# Design review: a minibinder against a CaMKII association-domain protein

The target was a Selenastraceae protein containing a calcium/calmodulin-dependent protein kinase II (CaMKII) association domain, and the sequence shown may be just one domain of it.

Target sequence: MATDDLRAHLLKLQQEQLNAIGRGDYEAYAELCCGRMSCFEPEARGNLVEGLPFHETYFKHRAAGGATALLNTMSRPLVQLLGGEGDAAVGAVISYVRLVQVKDAEGKHATTATQETRVWERRRPGTGAEPWGTWINVHLHRSPA

Starting binder, 63 residues: MSEEMRNIIKDLIKIAKEFIKEIKERLKANEENGGDPAEEARLLRRLAEFEQTLRIYIEALRQ

Backbone model:
């Protein structure tokens, strides 16, 4: 399979994950994540986090705050394939500036930015139903822009 | 640390404590209803994960 097609697939998958975050859909988010996913996030202040409970509490925090729906876009995303091209690729590093758009109480849009690096691993080879295989997010580094 | 971030971490601590309380209640209920070992193992794993998460938030707040 062509390497550009795989990069497009991975960017679509990354956008789906960000959309799940934006709408507060923890179940959809968790399906894309390794259960022992590691991360650095500002809320952990230099501590490496392992596991999804850190993410689950964040989703519940957003819900409890009466969160306005968020729109997440990726500015200038880069996909770096690991271990080869096409079917040989075993992983990917996806890096981007995440633009988070919210509406304030007056209906005005505000945009914030964070820098994110997400590492994805191919867990299963392609099939008829999933020609690119199964990919899982195994690591996140999120820092304020 | 900004005041906004400090307040977010305090809210995350509260929520992690609520998860831990709920898991402990479910462990007690499981023991009272015959003690399904698979459910017990699942709940103990989940409890340990949330207790670790809580410790990380507390450490983050102190920094």
């Amino acid at each position: 399979m062509a390497t550009d097609d795989l990069r497009a697939h991975l960017l679509k998958l990354q956008q789906e994950q960000l959309n799940a975050i934006g709408r507060g859909d923890y179940e959809a988010y968790a399906e894309l994540c390794c259960g022992r996913m590691s991360c650095f996030e500002p809320e952990a202040r230099g501590n490496l986090v392992e596991g999804l409970p850190f993410h689950e509490t964040y989703f519940k925090h957003r819900a409890a705050g009466g969160a306005t729906a968020l729109l997440n876009t990726m500015s200038r995303p880069l996909v770096q394939l690991l271990g080869g091209e096409g079917d040989a690729a075993v992983g990917a590093v996806i890096s981007y500036v995440r633009l988070v758009q919210v509406k304030d109480a007056e209906g005005k849009h505000a945009t914030t930015a964070t820098q994110e690096t997400r590492v994805w691993e191919r867990r299963r080879p392609g099939t008829g139903a999933e020609p690119w295989g199964t990919w899982i997010n195994v690591h996140l580094h999120r820092s304020p822009a | 640390m900004s005041e906004e971030m400090r307040n977010i971490i305090k809210d995350l601590i509260k929520i992690a404590k609520e998860f831990i309380k709920e898991i402990k209640e479910r462990l007690k209920a499981n023991e009272e209803n015959g003690g399904d070992p698979a459910e017990e193992a699942r709940l103990l794993r989940r409890l340990a994960e949330f207790e670790q998460t809580l410790r990380i938030y507390i450490e983050a707040l102190r920094q």

The site combined a largely helical stretch of the target, from P53 to H61, with a neighboring segment running from P42 through the R45–N47 loop into a strand at L48–E50. On the binder's first helix, D11, L12, I15 and F19 lay along target H61, K60, Y58, T57 and E56, with L12 also reaching target E43. On the second helix, E49, F50, T53 and Y57 covered target P53, F54 and T57, and R46 formed a salt bridge with target E56. Binder I56, A60 and Q63 met the region around the target's loop.

All structures and binding effects described here were computed, and none is an experimental finding. Each trial was made from, and compared with, the best design so far, called the parent sequence.

## The edges of the site and the first helix

Trial 1 combined D11R, A16V and A60R, and the variant was predicted to bind much worse. In the parent sequence, D11 rested against target H61, A16 only grazed target T57, and A60 sat against target A44 and R45. The variant could not be placed reliably on the target. An arginine at position 60 may have crowded and repelled target R45, but the three changes were not separated.

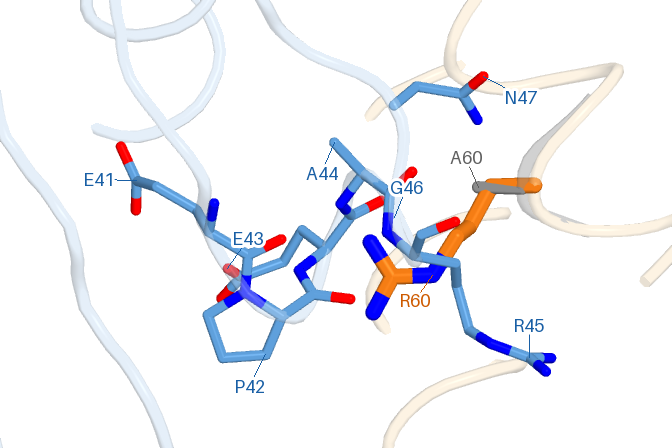
A60R is overlaid on the parent pose near target A44 and R45, with the old side chain gray, the new one orange and target residues blue. The close-ups each come from a single predicted structure, whose polar contacts are dashed; the text goes by what most predictions agree on, which may be fewer bonds.

Trial 2, Q52N, left predicted binding about the same, and the parent sequence was kept. Neither amide side chain made steady contact with the target, although binder I56 lost its packing against target A44. Shortening this polar residue appeared to matter little.

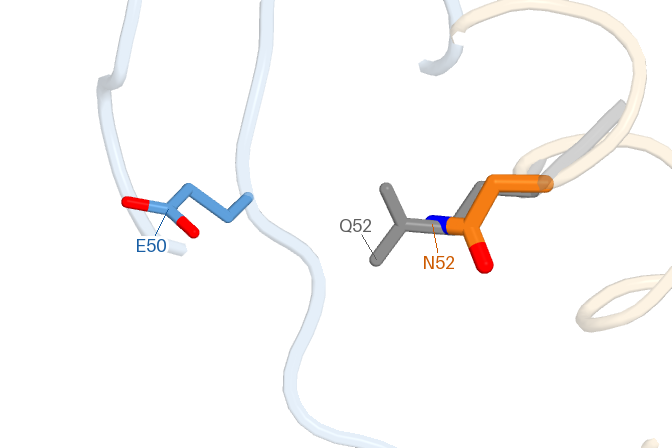
Q52N is shown with target E50.

With L12Q in trial 3, the modelled interaction became much weaker. The leucine had nestled among target E43, Y58 and H61, and no dependable bound arrangement emerged with glutamine. A polar amide probably paid a price for shedding water beside those rings without finding a compensating partner.

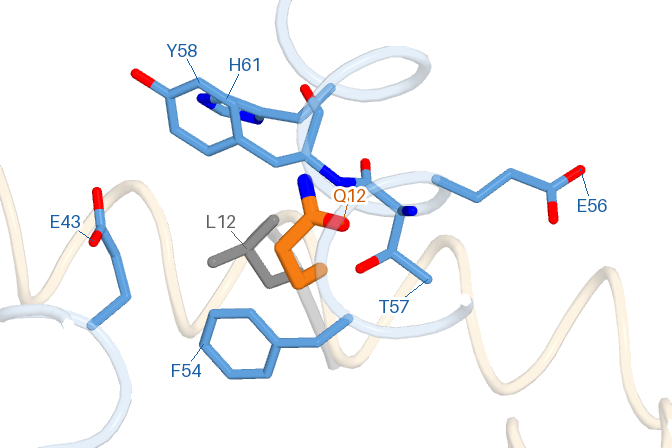
L12Q is superimposed on the parent pose among target E43, Y58 and H61.

Trial 4 paired F19M with A60E, and the predicted effect was strongly negative. Binder F19 had covered target E56, T57 and K60, while A60 had fitted against target A44 and R45. The variant's placement was uncertain. Either losing the flat ring or putting a larger, charged group at a close contact could have been responsible.

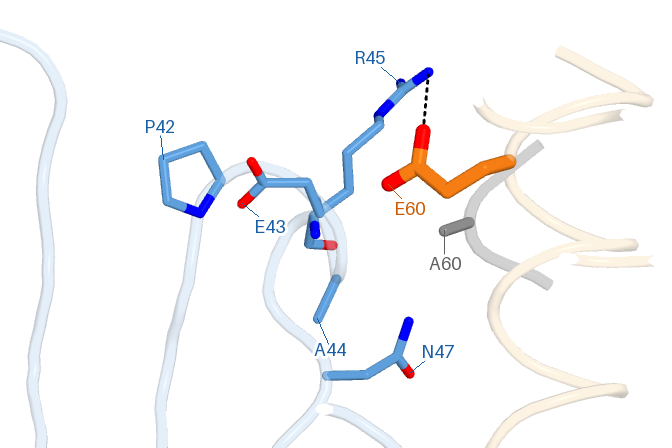
A60E appears beside target E43, A44 and R45.

## Around target P53, K60 and the loop

The F50G variant of trial 5 was predicted to bind much worse. The phenylalanine had packed against target P53 and T57, and without it the complex was poorly defined. Glycine removes that nonpolar surface and also tends to destabilize helices, so both the contact and the binder's fold may have suffered.

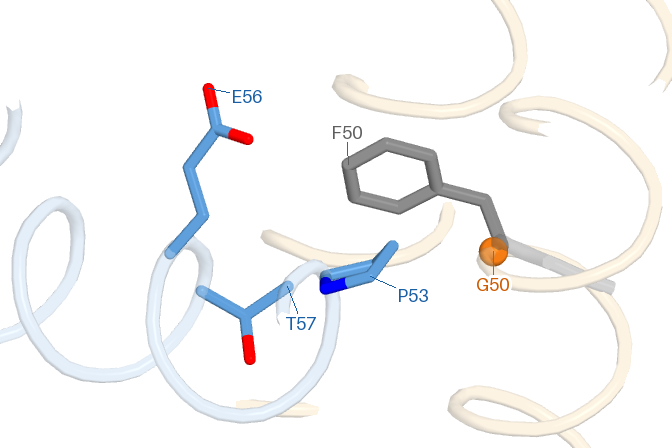
F50G is shown facing target P53, E56 and T57.

In trial 6, Q52L had a strongly negative predicted effect. The glutamine had no lasting contact with the target, yet the leucine variant had no trustworthy docking position. The contacts did not explain this, although the tolerance of asparagine suggested a preference for a polar residue here.

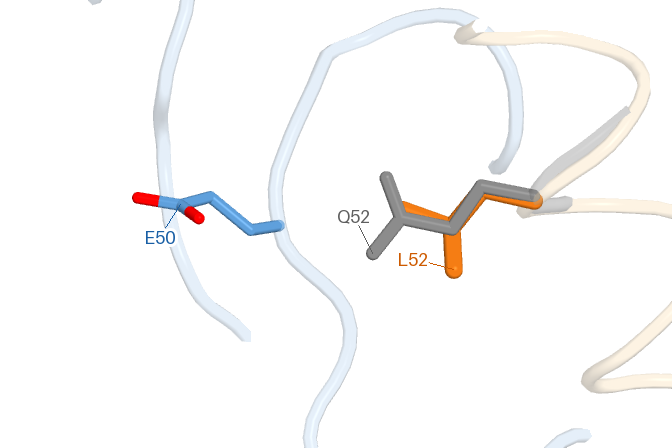
Q52L is laid onto the parent pose near target E50.

Trial 7 introduced I9V, D11Y and Q63L, and the modelled interaction weakened. Binder I9 had only brushed target E43 and R45, D11 had leaned on target H61, and Q63 had made a backbone hydrogen bond to target R45. The new contacts could not be read with confidence, and no single change could be blamed.

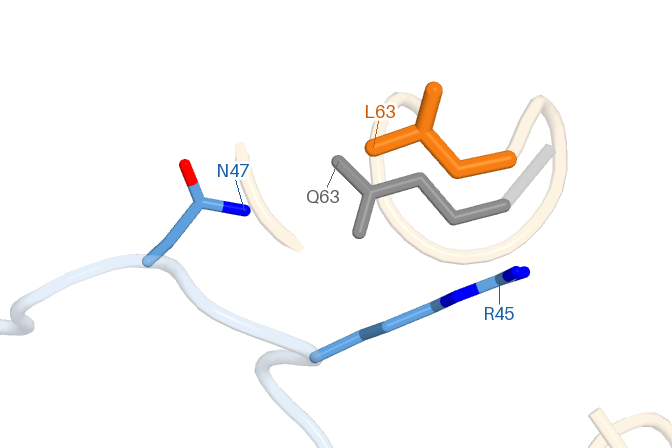
Q63L is shown near target R45 and N47.

F19A, in trial 8, was predicted to bind worse. Alanine is probably too short to span the surface that phenylalanine had covered on target E56, T57 and K60, and it offers no polar interaction in exchange. The binder's position again became uncertain.

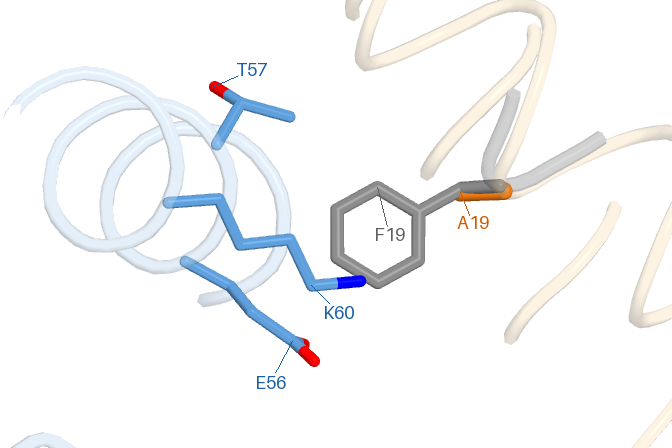
F19A appears opposite target E56, T57 and K60.

Trial 9 brought together R46V, F50I and I56W, which made the modelled interaction much weaker. No convincing complex resulted, and each change carried a plausible cost. Valine could not keep the salt bridge to target E56, isoleucine offered a different shape to target P53 and T57, and tryptophan may have been too bulky for the space by target A44, N47 and V49.

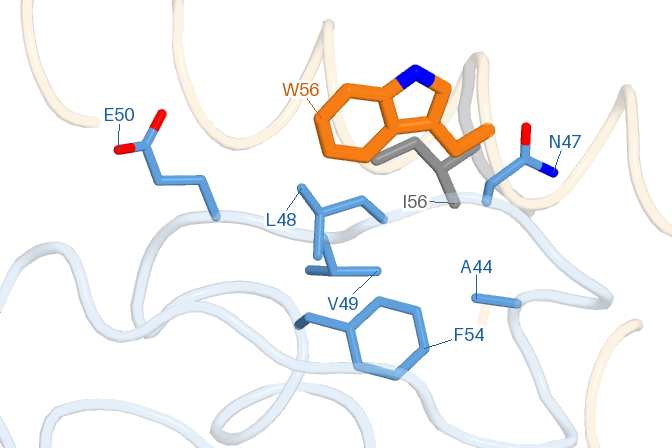
I56W is overlaid on the parent pose near target A44, N47, V49 and F54.

The predicted effect of I56K in trial 10 was strongly negative. Isoleucine had filled the space beside target A44, N47 and V49, whereas the lysine variant found no well-defined fit. A flexible, charged side chain probably suited this partly nonpolar patch poorly. The starting design was still the parent sequence.

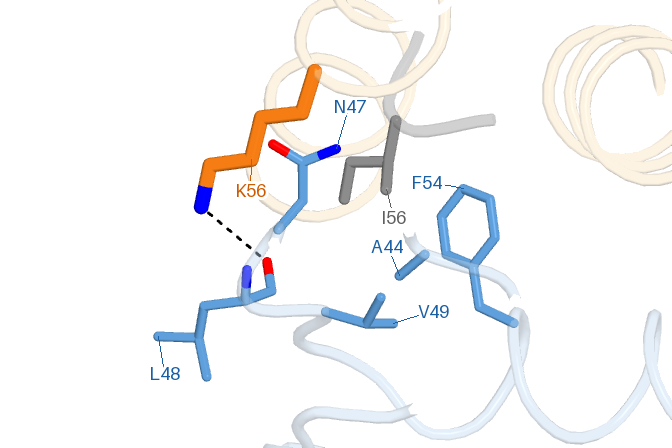
I56K is shown with target A44, N47, V49 and F54.

## The target helix from P53 to H61

Trial 11, T53L, was predicted to bind better and became the parent sequence. Like threonine, leucine packed against target P53 and F54, but its larger, wholly nonpolar side chain probably matched those rings better. Leucine also favors a helix more than threonine does. Elsewhere, binder D11 gained a hydrogen bond to target H61, while binder Y57 lost its hydrogen bond to the backbone of target F54 and its packing against target T57.

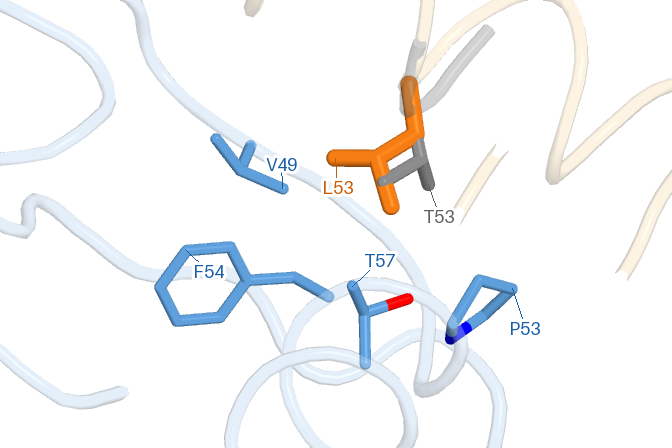
T53L is shown against target P53 and F54.

In trial 12, L12R made the modelled interaction much weaker. Leucine had been touching target E43, T57, Y58 and H61, and the arginine variant could not be positioned with any certainty. The nearby negative charge of target E43 was apparently not enough to make the exchange worthwhile in this sequence.

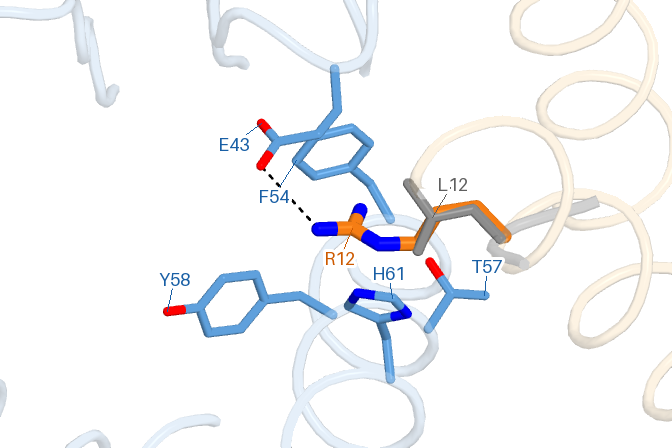
L12R appears among target E43, T57, Y58 and H61.

Trial 13 combined L12R with F19E; the predicted effect was positive, and both changes were carried forward. R12 packed against target E43, T57 and Y58 and formed a salt bridge with that glutamate, giving up leucine's contact with target H61. E19 replaced phenylalanine's packing with a salt bridge to target K60, despite lying near the like charge of target E56. Binder Y57 regained packing and a hydrogen bond with target T57, while binder R46 came close to the positive charge of target K60.

F19E was the only difference from trial 12, so it turned a large predicted loss into a gain when R12 was present. Its salt bridge may have held the first helix where arginine could fit. F19E was never tried alone, so its value beside L12 remained unknown.

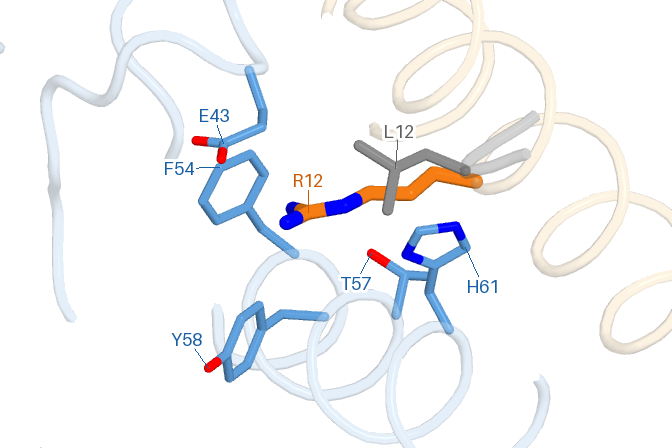
L12R, made here with F19E, is shown with target E43, T57 and Y58.

## The strand and the H61 flank

The modelled interaction grew stronger with D36S, Q52R and L53V in trial 14, and all three entered the parent sequence. Position 36, in the binder's loop, had no steady target contact before or after. R52 reached the backbone of target E50 with a hydrogen bond that glutamine had not made, and V53 kept the packing against target P53 and F54.

Binder R12 also gained a salt bridge to target E41 while approaching the like charge of target R142. Binder I56 shifted from target V49 to F54, and binder Y57 lost its contacts with target T57. The new bond to the strand was a plausible contributor, but no change was isolated.

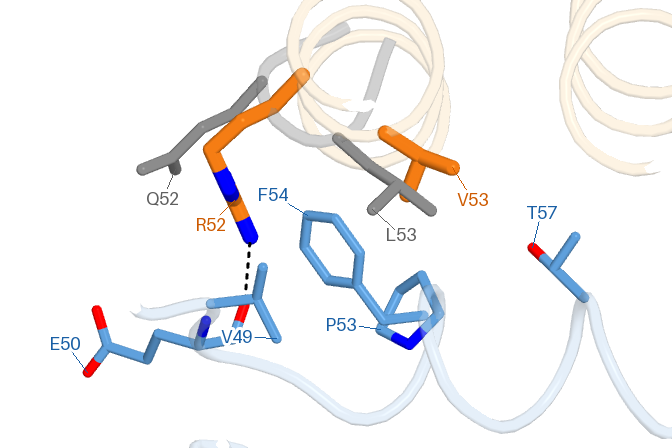
L53V and Q52R are shown with target E50, P53 and F54.

Trial 15, I8F, was predicted to bind worse. Isoleucine had scarcely reached target E43, whereas phenylalanine packed against both it and target H61. However, binder D11 lost its hydrogen bond to target H61, and binder R12 lost packing against target E43 while gaining a hydrogen bond to target T57. The ring may have disturbed its neighbors more than its own contacts repaid.

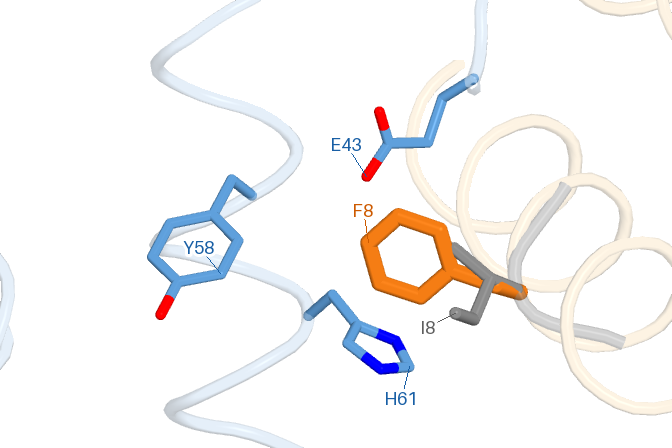
I8F appears near target E43, Y58 and H61.

## The surface around target F54 and T57

For I8F together with F50W, in trial 16, the predicted effect was negative. This time F8 made no persistent contact with the target. W50 spread across target P53, E56 and T57, where the parent's phenylalanine had touched only the proline. That broader footprint did not rescue a design carrying F8, and the contacts gave no clear reason for the loss.

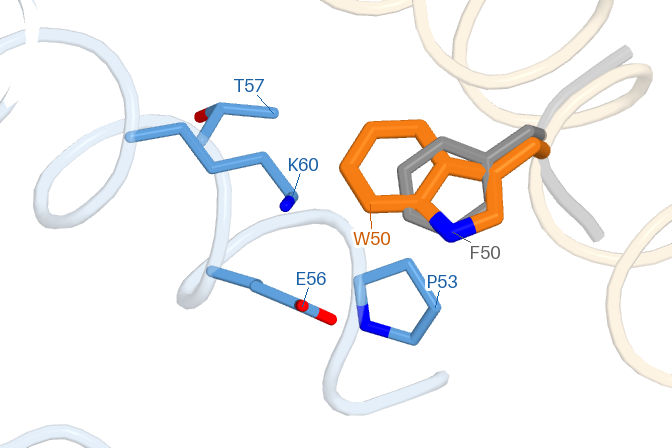
F50W is shown facing target P53, E56 and T57.

V53Y in trial 17 left the modelled interaction much weaker. Tyrosine kept valine's contacts with target P53 and F54, added target V49, and hydrogen-bonded to the target backbone at E50, G51 and F54. Meanwhile, packing was lost between binder R12 and target T57, and between binder I56 and target F54. The large ring may have wedged the surfaces apart despite its own added contacts.

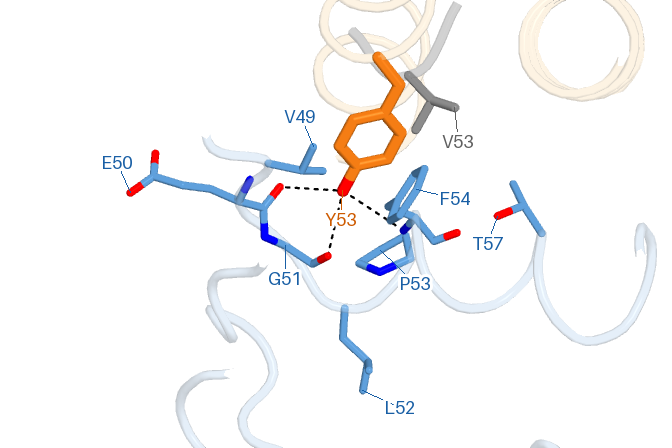
V53Y is shown with target V49, E50, G51, P53 and F54.

The Y57L variant of trial 18 was predicted to bind better and was kept. Tyrosine had hydrogen-bonded to target E41 and lain against target E43 and F54, while leucine touched only target F54. Binder R12 gave up its salt bridges to target E41 and E43 and its packing on the latter. It instead packed against target F54 and hydrogen-bonded to that residue's backbone and to target T57. The smaller leucine may have made room for arginine to settle against the target helix.

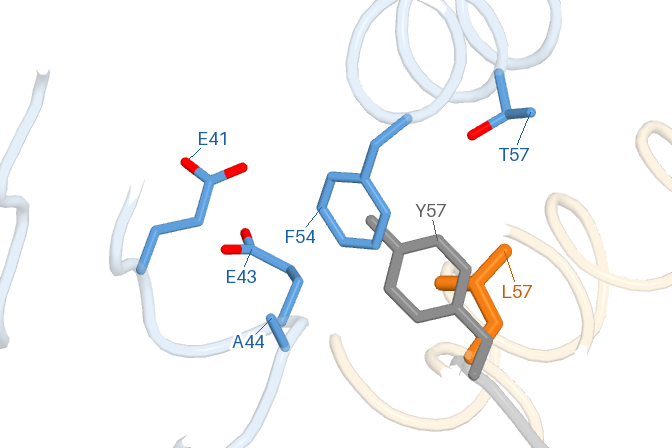
Y57L appears beside target E41, E43, F54 and T57.

## The interface as a whole

The best design came from trial 18 and was predicted to bind much better than the start, with a confidently modelled interface. It carried L12R, F19E, D36S, Q52R, T53V and Y57L.

Final sequence: MSEEMRNIIKDRIKIAKEEIKEIKERLKANEENGGSPAEEARLLRRLAEFERVLRILIEALRQ

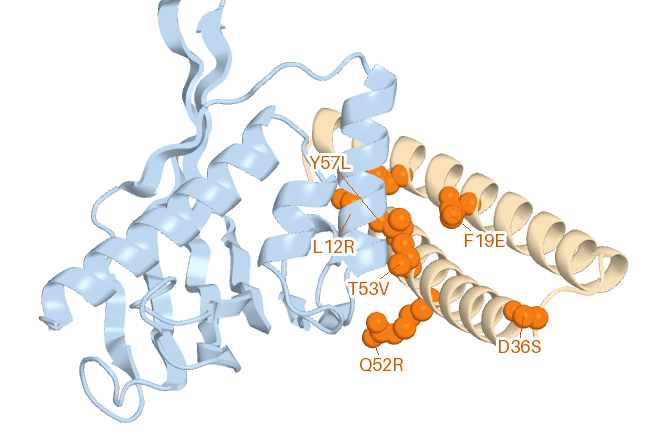
The whole final complex is shown with the target pale blue, the binder pale orange and the side chains that differ from the start as orange spheres.

The predictions favored a nonpolar face on the binder's second helix, with F50, V53, I56 and L57 covering target P53, F54 and their neighbors. Moderate aliphatic side chains suited this face: leucine or valine at position 53, isoleucine at 56 and leucine at 57. At its edges, the best design kept R46 paired with target E56, an arginine at 52 bonded to the target strand (finally at the L48 backbone), and a small alanine at 60 against target R45.

On the first helix, the predictions favored R12 together with E19, the arginine lying against target F54, T57 and Y58 and the glutamate pairing with target K60. Binder I8, D11 and I15 completed the contact around target H61.

The predictions argued against glycine at binder position 50, alanine at 19, lysine at 56, leucine at 52, phenylalanine at 8 and tyrosine at 53. At position 12, they disfavored glutamine, and arginine without E19. Extra contacts from a bulky side chain were a poor guide to predicted binding, so each change was best judged together with its effect on the neighboring residues.